Q: Which surface does this minibinder cover on its target, a phosphomevalonate dehydratase small subunit-like domain-containing protein from Thermoprotei?

Target: MVIKYRIRTIVEGDVEGKGLVINQAVSFLGDLDPKNGVLLGKYLVKDLILFIPYGKGSTVGSYVIYGLKKYGNSPKAIVMSSADAVTITGCILADIPLFDGLPIEFFKKERMIERVRIKDNICEVFE

Starting binder: GEEEAEEIRRELKKILDEFLKIRKRFVKVFNKHPELITEETKEVLRAFVKHMDELVAENEDLASEEGLENYREFRKVLIKFINAQ

Predicted starting complex, target first:
């Protein structure tokens, strides 16, 4: 089944890959280990399209996001309901494609998505 | 020592060269999406400029003049966004 969502492109990049949907706010300073690429103590984010409803926490979180690039652990993209200033700044620094505008209901259930494709302000979700 | 100093110079050069690319991305994103220049965004940019100023000052004698100029130009762009109305 394919569902298409209209999204806003903040940091450009056409991407395709597996998705990881997180069902809670992420504090990048507290929840992300950029050296090992681990989110919430359990998810390796490298090369995934990461769906996070929104971010929280301090301005320092943008350096943690940049750390993903430094250590070679960047996700393919981040997709949000509404992008926050820390995530925006971090993704610009790290050149990580960033999108928002997904309905909050999309994030109700933590799950893996086998195929996601993002192009031309459209996020196609195959699940 | 001498080997450590050369490693610092190499890493600093990489960072300073990246400022040209990062500057272009900031300009592109915020010109296309001026609504993203919120007070929260300005606070994040101020913190970034403060930390970068400290890093550059601590390593000024190891940086090339070209690299320092790249940072100054990048810094000017961030200050413009911080002061945007």
């Amino acid at each position: 089944m394919v569902i298409k969502y209209r999204i806003r492109t903040i940091v450009e990049g056409d991407v395709e890959g597996k998705g990881l949907v997180i069902n809670q706010a992420v504090s990048f300073l507290g929840d992300l280990d950029p050296k090992n690429g681990v989110l919430l103590g359990k998810y390796l984010v490298k090369d995934l399209i990461l769906f996070i409803p929104y971010g929280k926490g301090s301005t320092v979180g943008s350096y943690v996001i940049y750390g993903l690039k430094k250590y070679g652990n960047s996700p393919k993209a981040i997709v949000m309901s509404s992008a926050d200033a820390v995530t925006i700044t971090g993704c610009i620094l790290a050149d990580i494609p960033l999108f928002d505008g997904l309905p909050i209901e999309f994030f109700k259930k933590e799950r893996m998505i086998e195929r996601v494709r993002i192009k031309d302000n459209i996020c196609e979700v195959f699940e | 020592g001498e080997e450590e100093a050369e490693e610092i110079r190499r890493e600093l050069k990489k960072i300073l060269d990246e400022f040209l690319k990062i500057r272009k991305r900031f300009v592109k994103v915020f010109n296309k999406h001026p609504e993203l220049i919120t007070e929260e965004t300005k606070e994040v940019l101020r913190a970034f400029v403060k930390h970068m100023d400290e890093l550059v000052a601590e390593n000024e004698d190891l940086a090339s003049e070209e690299g320092l100029e790249n940072y100054r130009e990048f810094r000017k762009v961030l200050i413009k966004f911080i002061n945007a109305q």

A: It covers a largely hydrophobic helical patch, including target Tyr63, Ile88, Ile92 and Leu93, and a neighboring strand bearing Arg8 and Ile10. All structures and binding effects here are computed from modelled interfaces, not measured.

Q: Do the binder substitutions p.Arg25Pro, p.Phe30Leu, p.Glu35Asp and p.Glu43Ala raise, lower or preserve binding?

A: They lower predicted binding sharply. Arg25 pairs with target Asp95 and hydrogen-bonds to the backbone of Ile92 and Leu93. Proline does neither and may distort the binder's first helix.

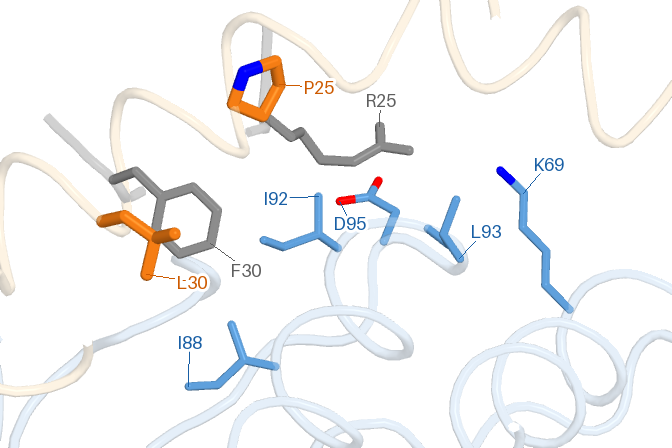
p.Arg25Pro and p.Phe30Leu by target Ile92 and Asp95, with old side chains gray, new ones orange and target residues blue. Dashes in these pictures mark polar contacts in a single prediction; the text follows the consensus of the predictions, so the two can differ.

Q: After p.Lys32Glu, p.Leu36Lys, p.Glu43Leu and p.Phe48Tyr, how well does the starting design bind?

A: Less well, by prediction. Lys36 pairs with target Asp100 but gives up leucine's packing against Ile10 and approaches the positive Arg8, which may repel it.

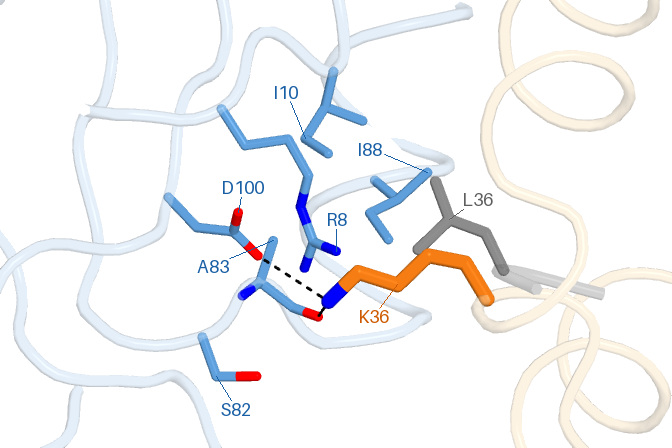
p.Leu36Lys among target Arg8, Ile10 and Asp100.

Q: Judge p.Arg25Gln, p.Lys28Ser, p.His33Arg and p.Leu36Lys: does binding drop?

A: Yes, predicted binding drops steeply. No reliable pose emerges, but losing salt bridges to target Asp95 and Glu12 plausibly contributes.

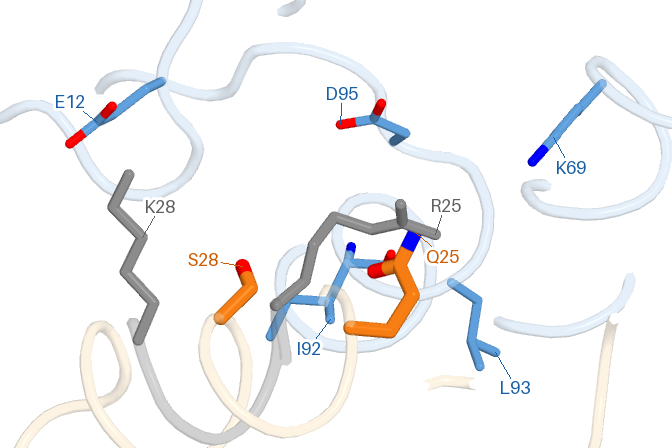
p.Arg25Gln and p.Lys28Ser, overlaid on the earlier pose, near target Glu12 and Asp95.

Q: With p.Val29Phe, p.Glu35Tyr, p.Ala47Leu and p.Phe48Trp, would the binder lose grip?

A: Yes, its predicted grip would loosen greatly. Its placement is uncertain; phenylalanine may be too large for Val29's spot against target Ile10 and Ile92.

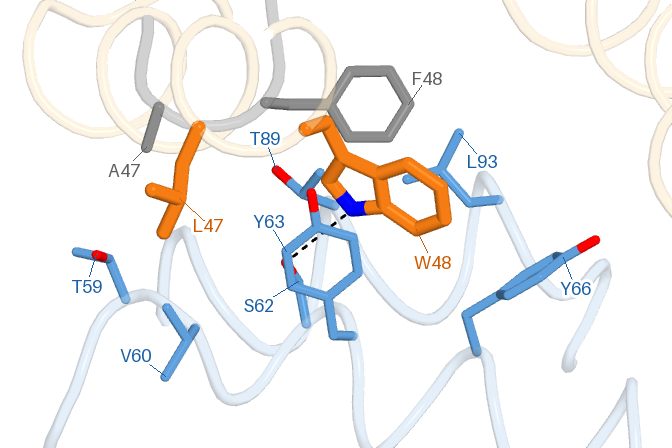
p.Phe48Trp and p.Ala47Leu near target Thr59 and Tyr63.

Q: What do p.Glu11Asp, p.Lys13Phe, p.Ala47Leu and p.Phe48Tyr do to binding?

A: They raise predicted binding, and all carry forward into the running best. Tyr48 keeps phenylalanine's packing against target Tyr63 and Leu93 while adding hydrogen bonds to Ser62 and Thr89. Asp11 pairs with target Lys70, Phe13 meets target Tyr63, and Leu47 rests against target Thr59. Tyr48 lacks those hydrogen bonds in round two, so context seems to matter.

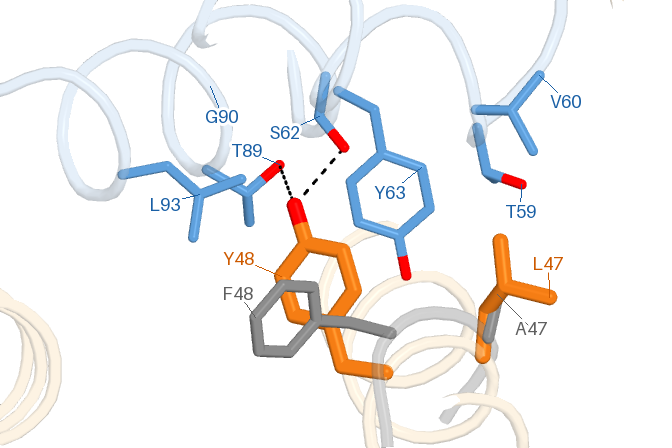
p.Phe48Tyr and p.Ala47Leu beside target Thr59, Ser62 and Thr89.

Q: How well does this running best bind after p.Glu2Asp, p.Arg9Gln, p.Leu36Arg and p.Glu40Leu?

A: Far less well, by prediction. The pose is unresolved, but arginine probably suits target Ile10 and Ile88 less than the nonpolar Leu36 does.

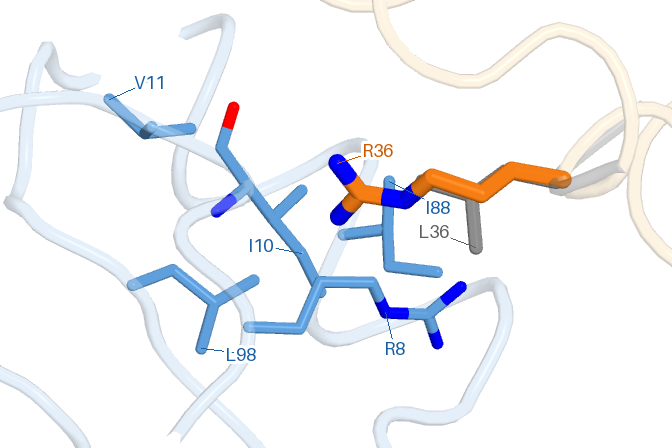
p.Leu36Arg, overlaid on the earlier pose, near target Arg8 and Ile10.

Q: Does binding drop with p.Phe30His, p.Glu35Gln, p.Glu40Ala and p.Leu47Phe?

A: Yes, a large drop is predicted. His30 loses phenylalanine's hydrophobic contact with target Ile88 and Ile92, and neutral Gln35 cannot keep the salt bridge to target Arg8. Position 47 shifts from target Thr59 to Tyr63.

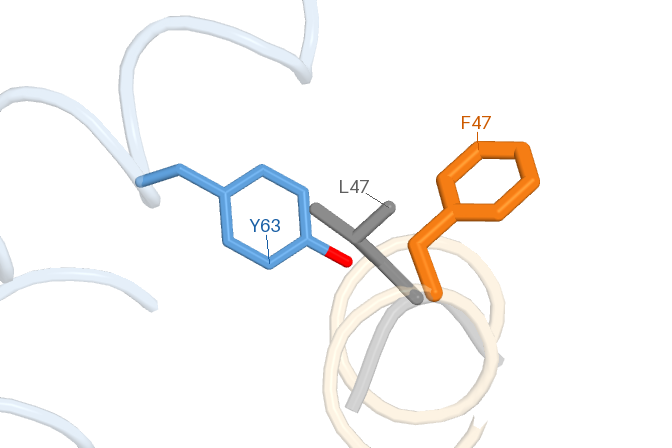
p.Leu47Phe beside target Tyr63, with the old binder overlaid on the new pose.

Q: Would p.Arg25Met, p.Phe26Ile, p.Phe30Gly and p.Leu36Val cost it grip?

A: Yes, its modelled grip would loosen severely. No dependable pose shows why, though Arg25's polar bonds and both aromatic rings against target Ile92 are removed.

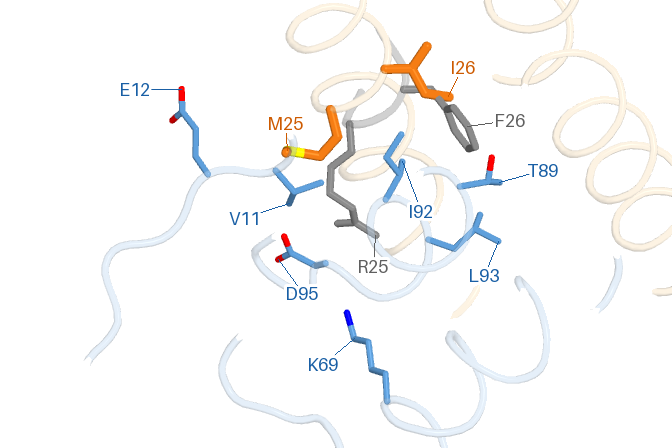
p.Arg25Met and p.Phe26Ile near target Ile92, Leu93 and Asp95.

Q: Do p.Arg23Gly, p.Val27Leu, p.Thr41Val and p.Leu62Glu raise, lower or preserve binding?

A: They raise predicted binding, giving a new running best. Val41 settles against target Ala85, which threonine only grazes; replacing a hydroxyl with a methyl plausibly suits that nonpolar neighbor. The other substituted positions make no lasting target contact. Elsewhere, binder Gly1 gains a backbone hydrogen bond with target Leu29, while binder Phe13 and Glu18 lose contacts, so the cause remains uncertain.

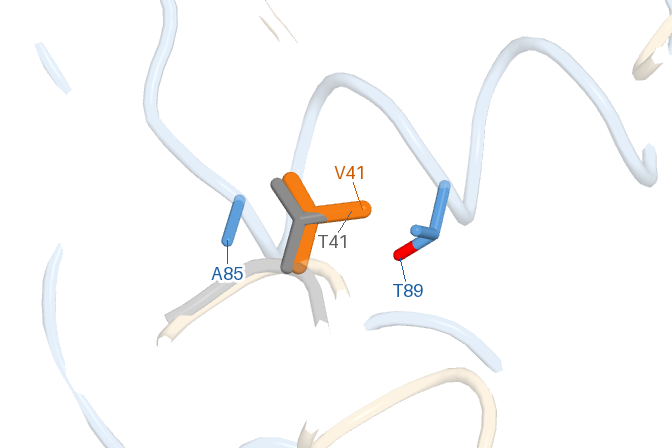
p.Thr41Val beside target Ala85 and Thr89.

Q: After p.Arg9Glu, p.Asp11Ala, p.Glu40Ala and p.Tyr48Phe, how well does that design bind?

A: Much less well, the predictions say. Phe48 lacks the hydroxyl to bond with target Ser62, and Ala11 still touches target Lys70 but cannot pair with its charge. Packing alone seems insufficient.

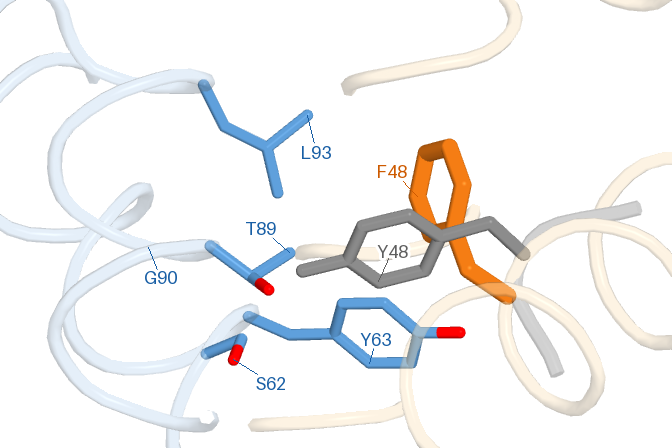
p.Tyr48Phe among target Ser62, Tyr63 and Leu93.

Q: Judge p.Ile22Val, p.Arg25Leu, p.Leu36Lys and p.Val44Ile: does binding drop?

A: Yes, predicted binding falls heavily. The binder has no trustworthy placement, but Leu25 cannot reproduce arginine's bonds, and Lys36 puts charge where leucine meets target Ile10.

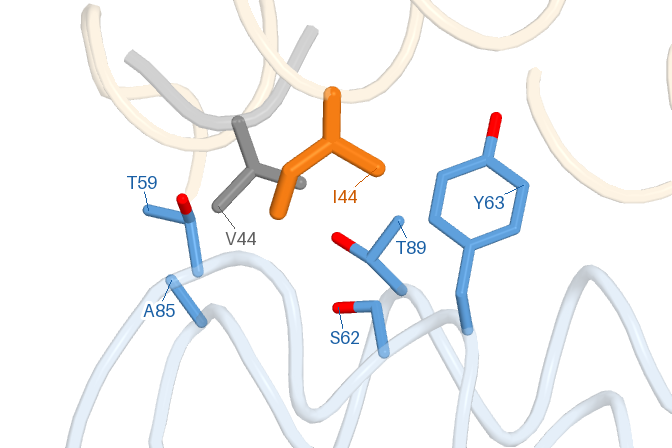
p.Val44Ile near target Thr59 and Thr89.

Q: Would a variant with p.Ile8Met, p.His33Met, p.Leu36Val and p.His51Trp lose grip?

A: Yes, its grip is expected to loosen. Ile8 nestles among target Tyr63, Tyr66, Gly67 and Tyr71, whereas flexible methionine finds no stable contact. The histidines' hydrogen bonds to target Thr9 and Tyr63 also disappear.

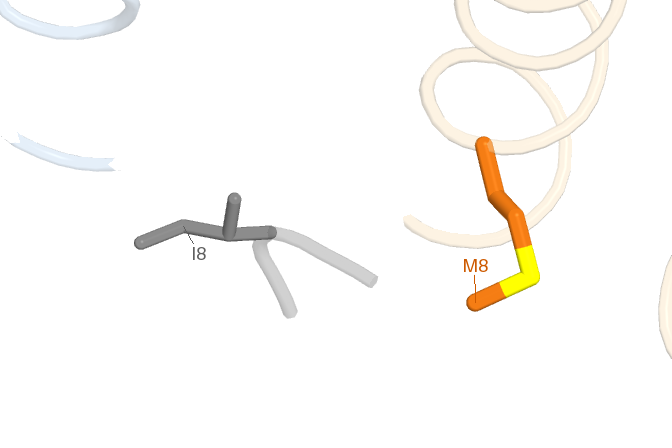
p.Ile8Met, with the old binder overlaid on the new pose and no target residue close enough to draw.

Q: What do p.Glu4Ile, p.Leu12Val, p.Ile22Trp and p.Tyr48Trp do to binding?

A: They lower predicted binding. Trp48 keeps the bond to target Ser62, and binder Ile4 and Trp22 add contacts, so the interface explains this only partly. Shorter Val12 loses leucine's reach to target Tyr63 and Tyr66, perhaps offsetting those gains.

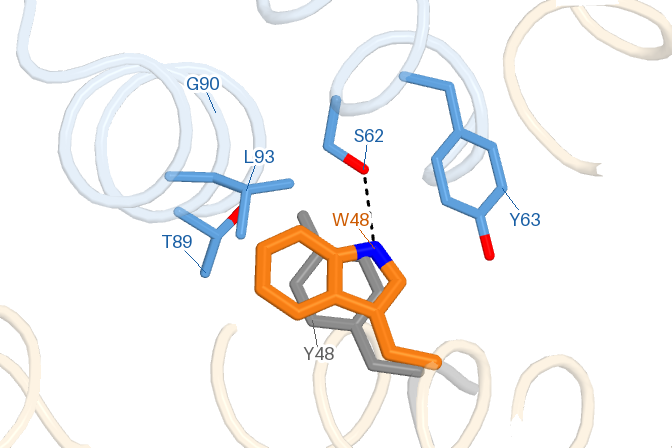
p.Tyr48Trp among target Ser62, Tyr63 and Thr89.

Q: How well does it bind after p.Glu2Lys, p.Ala5Leu, p.Arg25Tyr and p.Phe30Trp?

A: Far less well than the running best, by prediction. Tyr25 merely brushes target Asp95, losing arginine's salt bridge, and Trp30 leaves target Ile88 and Ile92, possibly because it is too bulky.

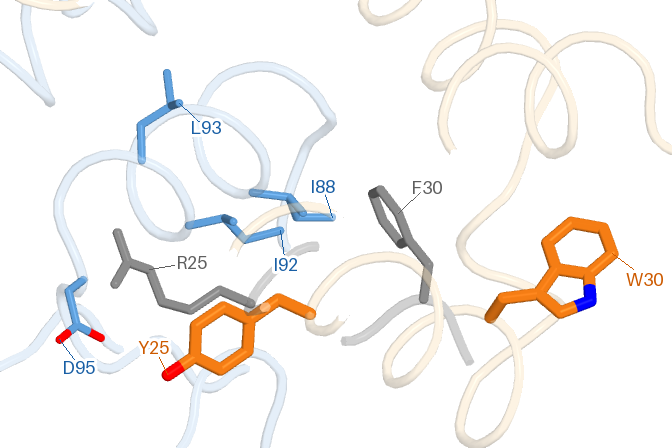
p.Arg25Tyr and p.Phe30Trp near target Ile88, Ile92 and Asp95.

Q: Does binding drop with p.Val29Phe, p.Leu36Val, p.Leu45Asn and p.Tyr48Leu?

A: Yes, the computed drop is large. The pose is unclear, though Leu48 offers neither a ring for target Tyr63 nor a hydroxyl for target Ser62.

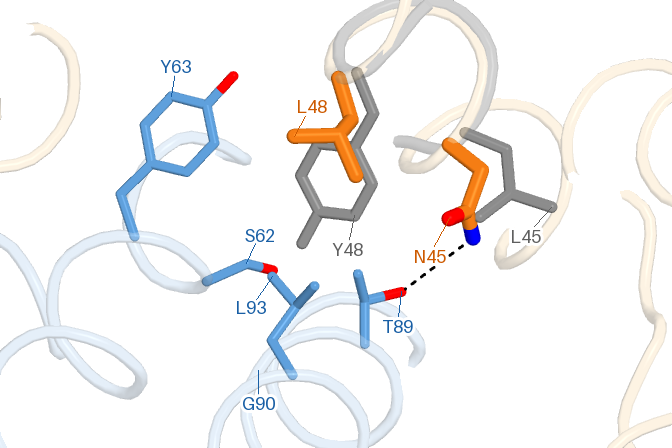
p.Tyr48Leu and p.Leu45Asn near target Ser62, Tyr63 and Thr89.

Q: Would p.Ala5Gly, p.Ile15Tyr, p.Leu27Glu and p.Lys28Ala loosen its grip?

A: Yes, a looser grip is predicted. Gly5 lacks the methyl that rests on target Val60, and Ala28 forfeits the salt bridge to target Glu12.

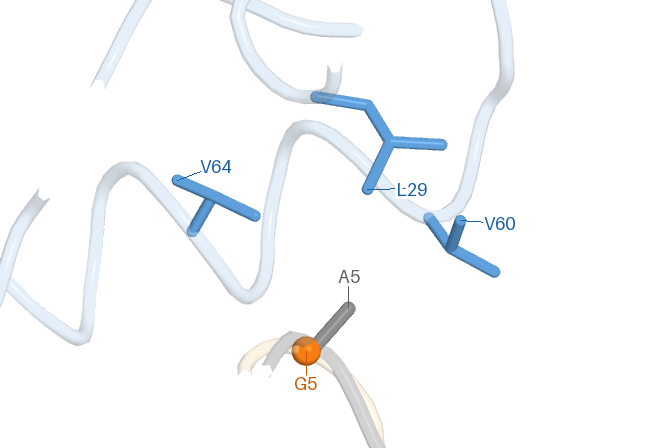
p.Ala5Gly near target Leu29, Val60 and Val64.

Q: Do p.Arg9Ile, p.Asp11Trp, p.Glu35Tyr and p.His51Ile raise, lower or preserve binding?

A: They lower predicted binding greatly. The new aromatics cannot replace the acids' salt bridges to target Lys70 and Arg8. Both isoleucines lose packing against target Tyr63, and binder His51's hydrogen bond goes too.

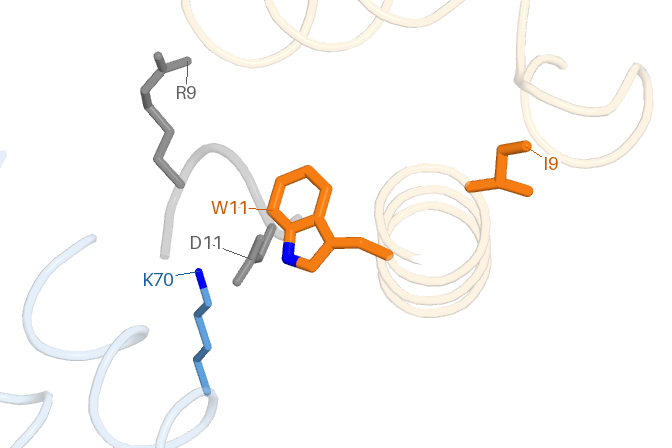
p.Asp11Trp and p.Arg9Ile with target Lys70, the old binder overlaid on the new pose.

Q: After p.Glu2Gln, p.Leu12Val, p.Leu36Tyr and p.Glu40Pro, how well does it bind?

A: Much less well, as modelled. Without a credible pose, the reasons are tentative: Tyr36 may crowd target Ile10, and Pro40 may disturb the binder's second helix.

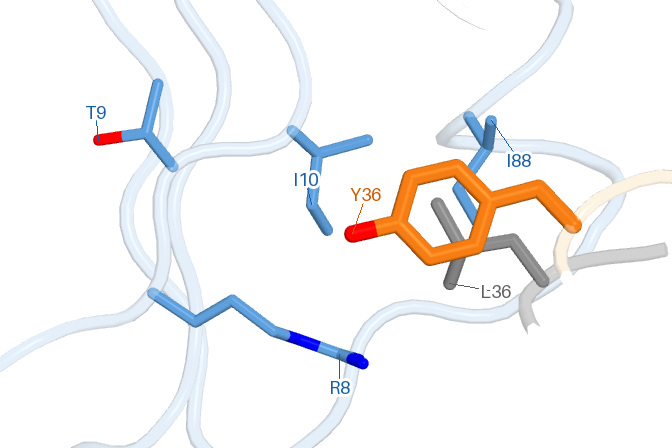
p.Leu36Tyr near target Arg8, Ile10 and Ile88.

Q: Judge p.Ala5Thr, p.Ile8Gln, p.Arg25Gln and p.Glu40Asp: does binding drop?

A: Yes, predicted binding drops. Gln25 hydrogen-bonds to target Asp95 but loses arginine's charge pairing and backbone bonds. The more polar Thr5 and Gln8 lose packing against target Val60 and the tyrosine cluster, respectively.

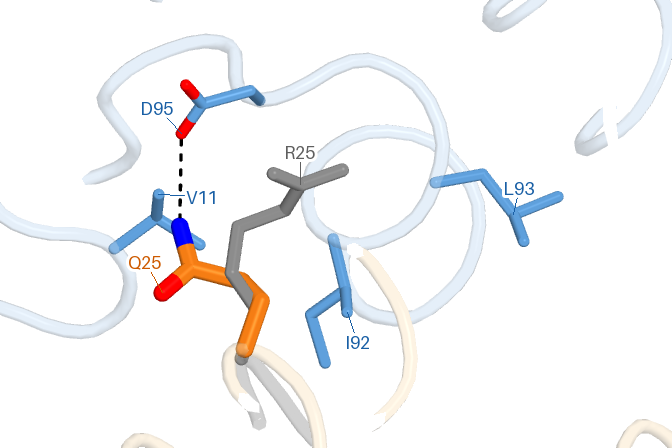
p.Arg25Gln beside target Ile92, Leu93 and Asp95.

Q: Which design is best overall?

A: The round nine design, predicted to bind far better than the start. It carries p.Glu11Asp, p.Lys13Phe, p.Arg23Gly, p.Val27Leu, p.Thr41Val, p.Ala47Leu, p.Phe48Tyr and p.Leu62Glu.

Its sequence: GEEEAEEIRRDLFKILDEFLKIGKRFLKVFNKHPELITEEVKEVLRLYVKHMDELVAENEDEASEEGLENYREFRKVLIKFINAQ

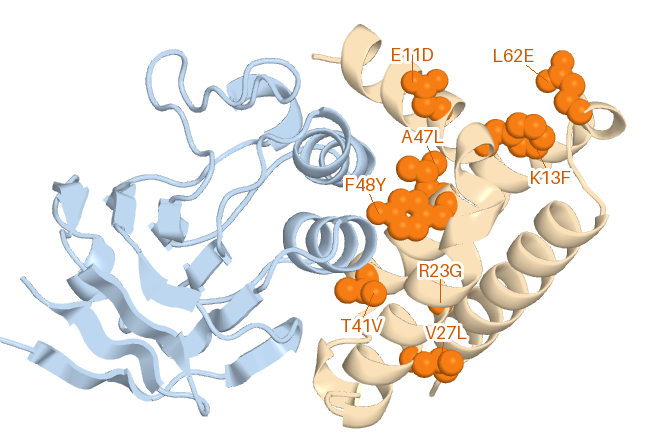
The whole final complex, target pale blue and binder pale orange, with side chains changed from the start as orange spheres.

Q: What does this target want from a binder?

A: The predictions favor closely fitted hydrophobic side chains: Ala5 against target Val60, Ile8 and Leu12 against the target's tyrosines, and Val41 against target Ala85. Binder Ile22, Phe26, Val29, Phe30 and Leu36 cover the patch formed by target Ile10, Ile88, Ile92 and Leu93.

They also favor specific polar partners: Arg25 for target Asp95 and the nearby backbone, Tyr48 for target Ser62, His51 for target Tyr63, Lys28 for target Glu12, and acids at 11 and 35 for target Lys70 and Arg8.

They disfavor replacing Arg25, putting positive charge at 36, enlarging 29 or 30, and removing Tyr48's hydroxyl. Because the substitutions come in groups, each single-position preference is an inference.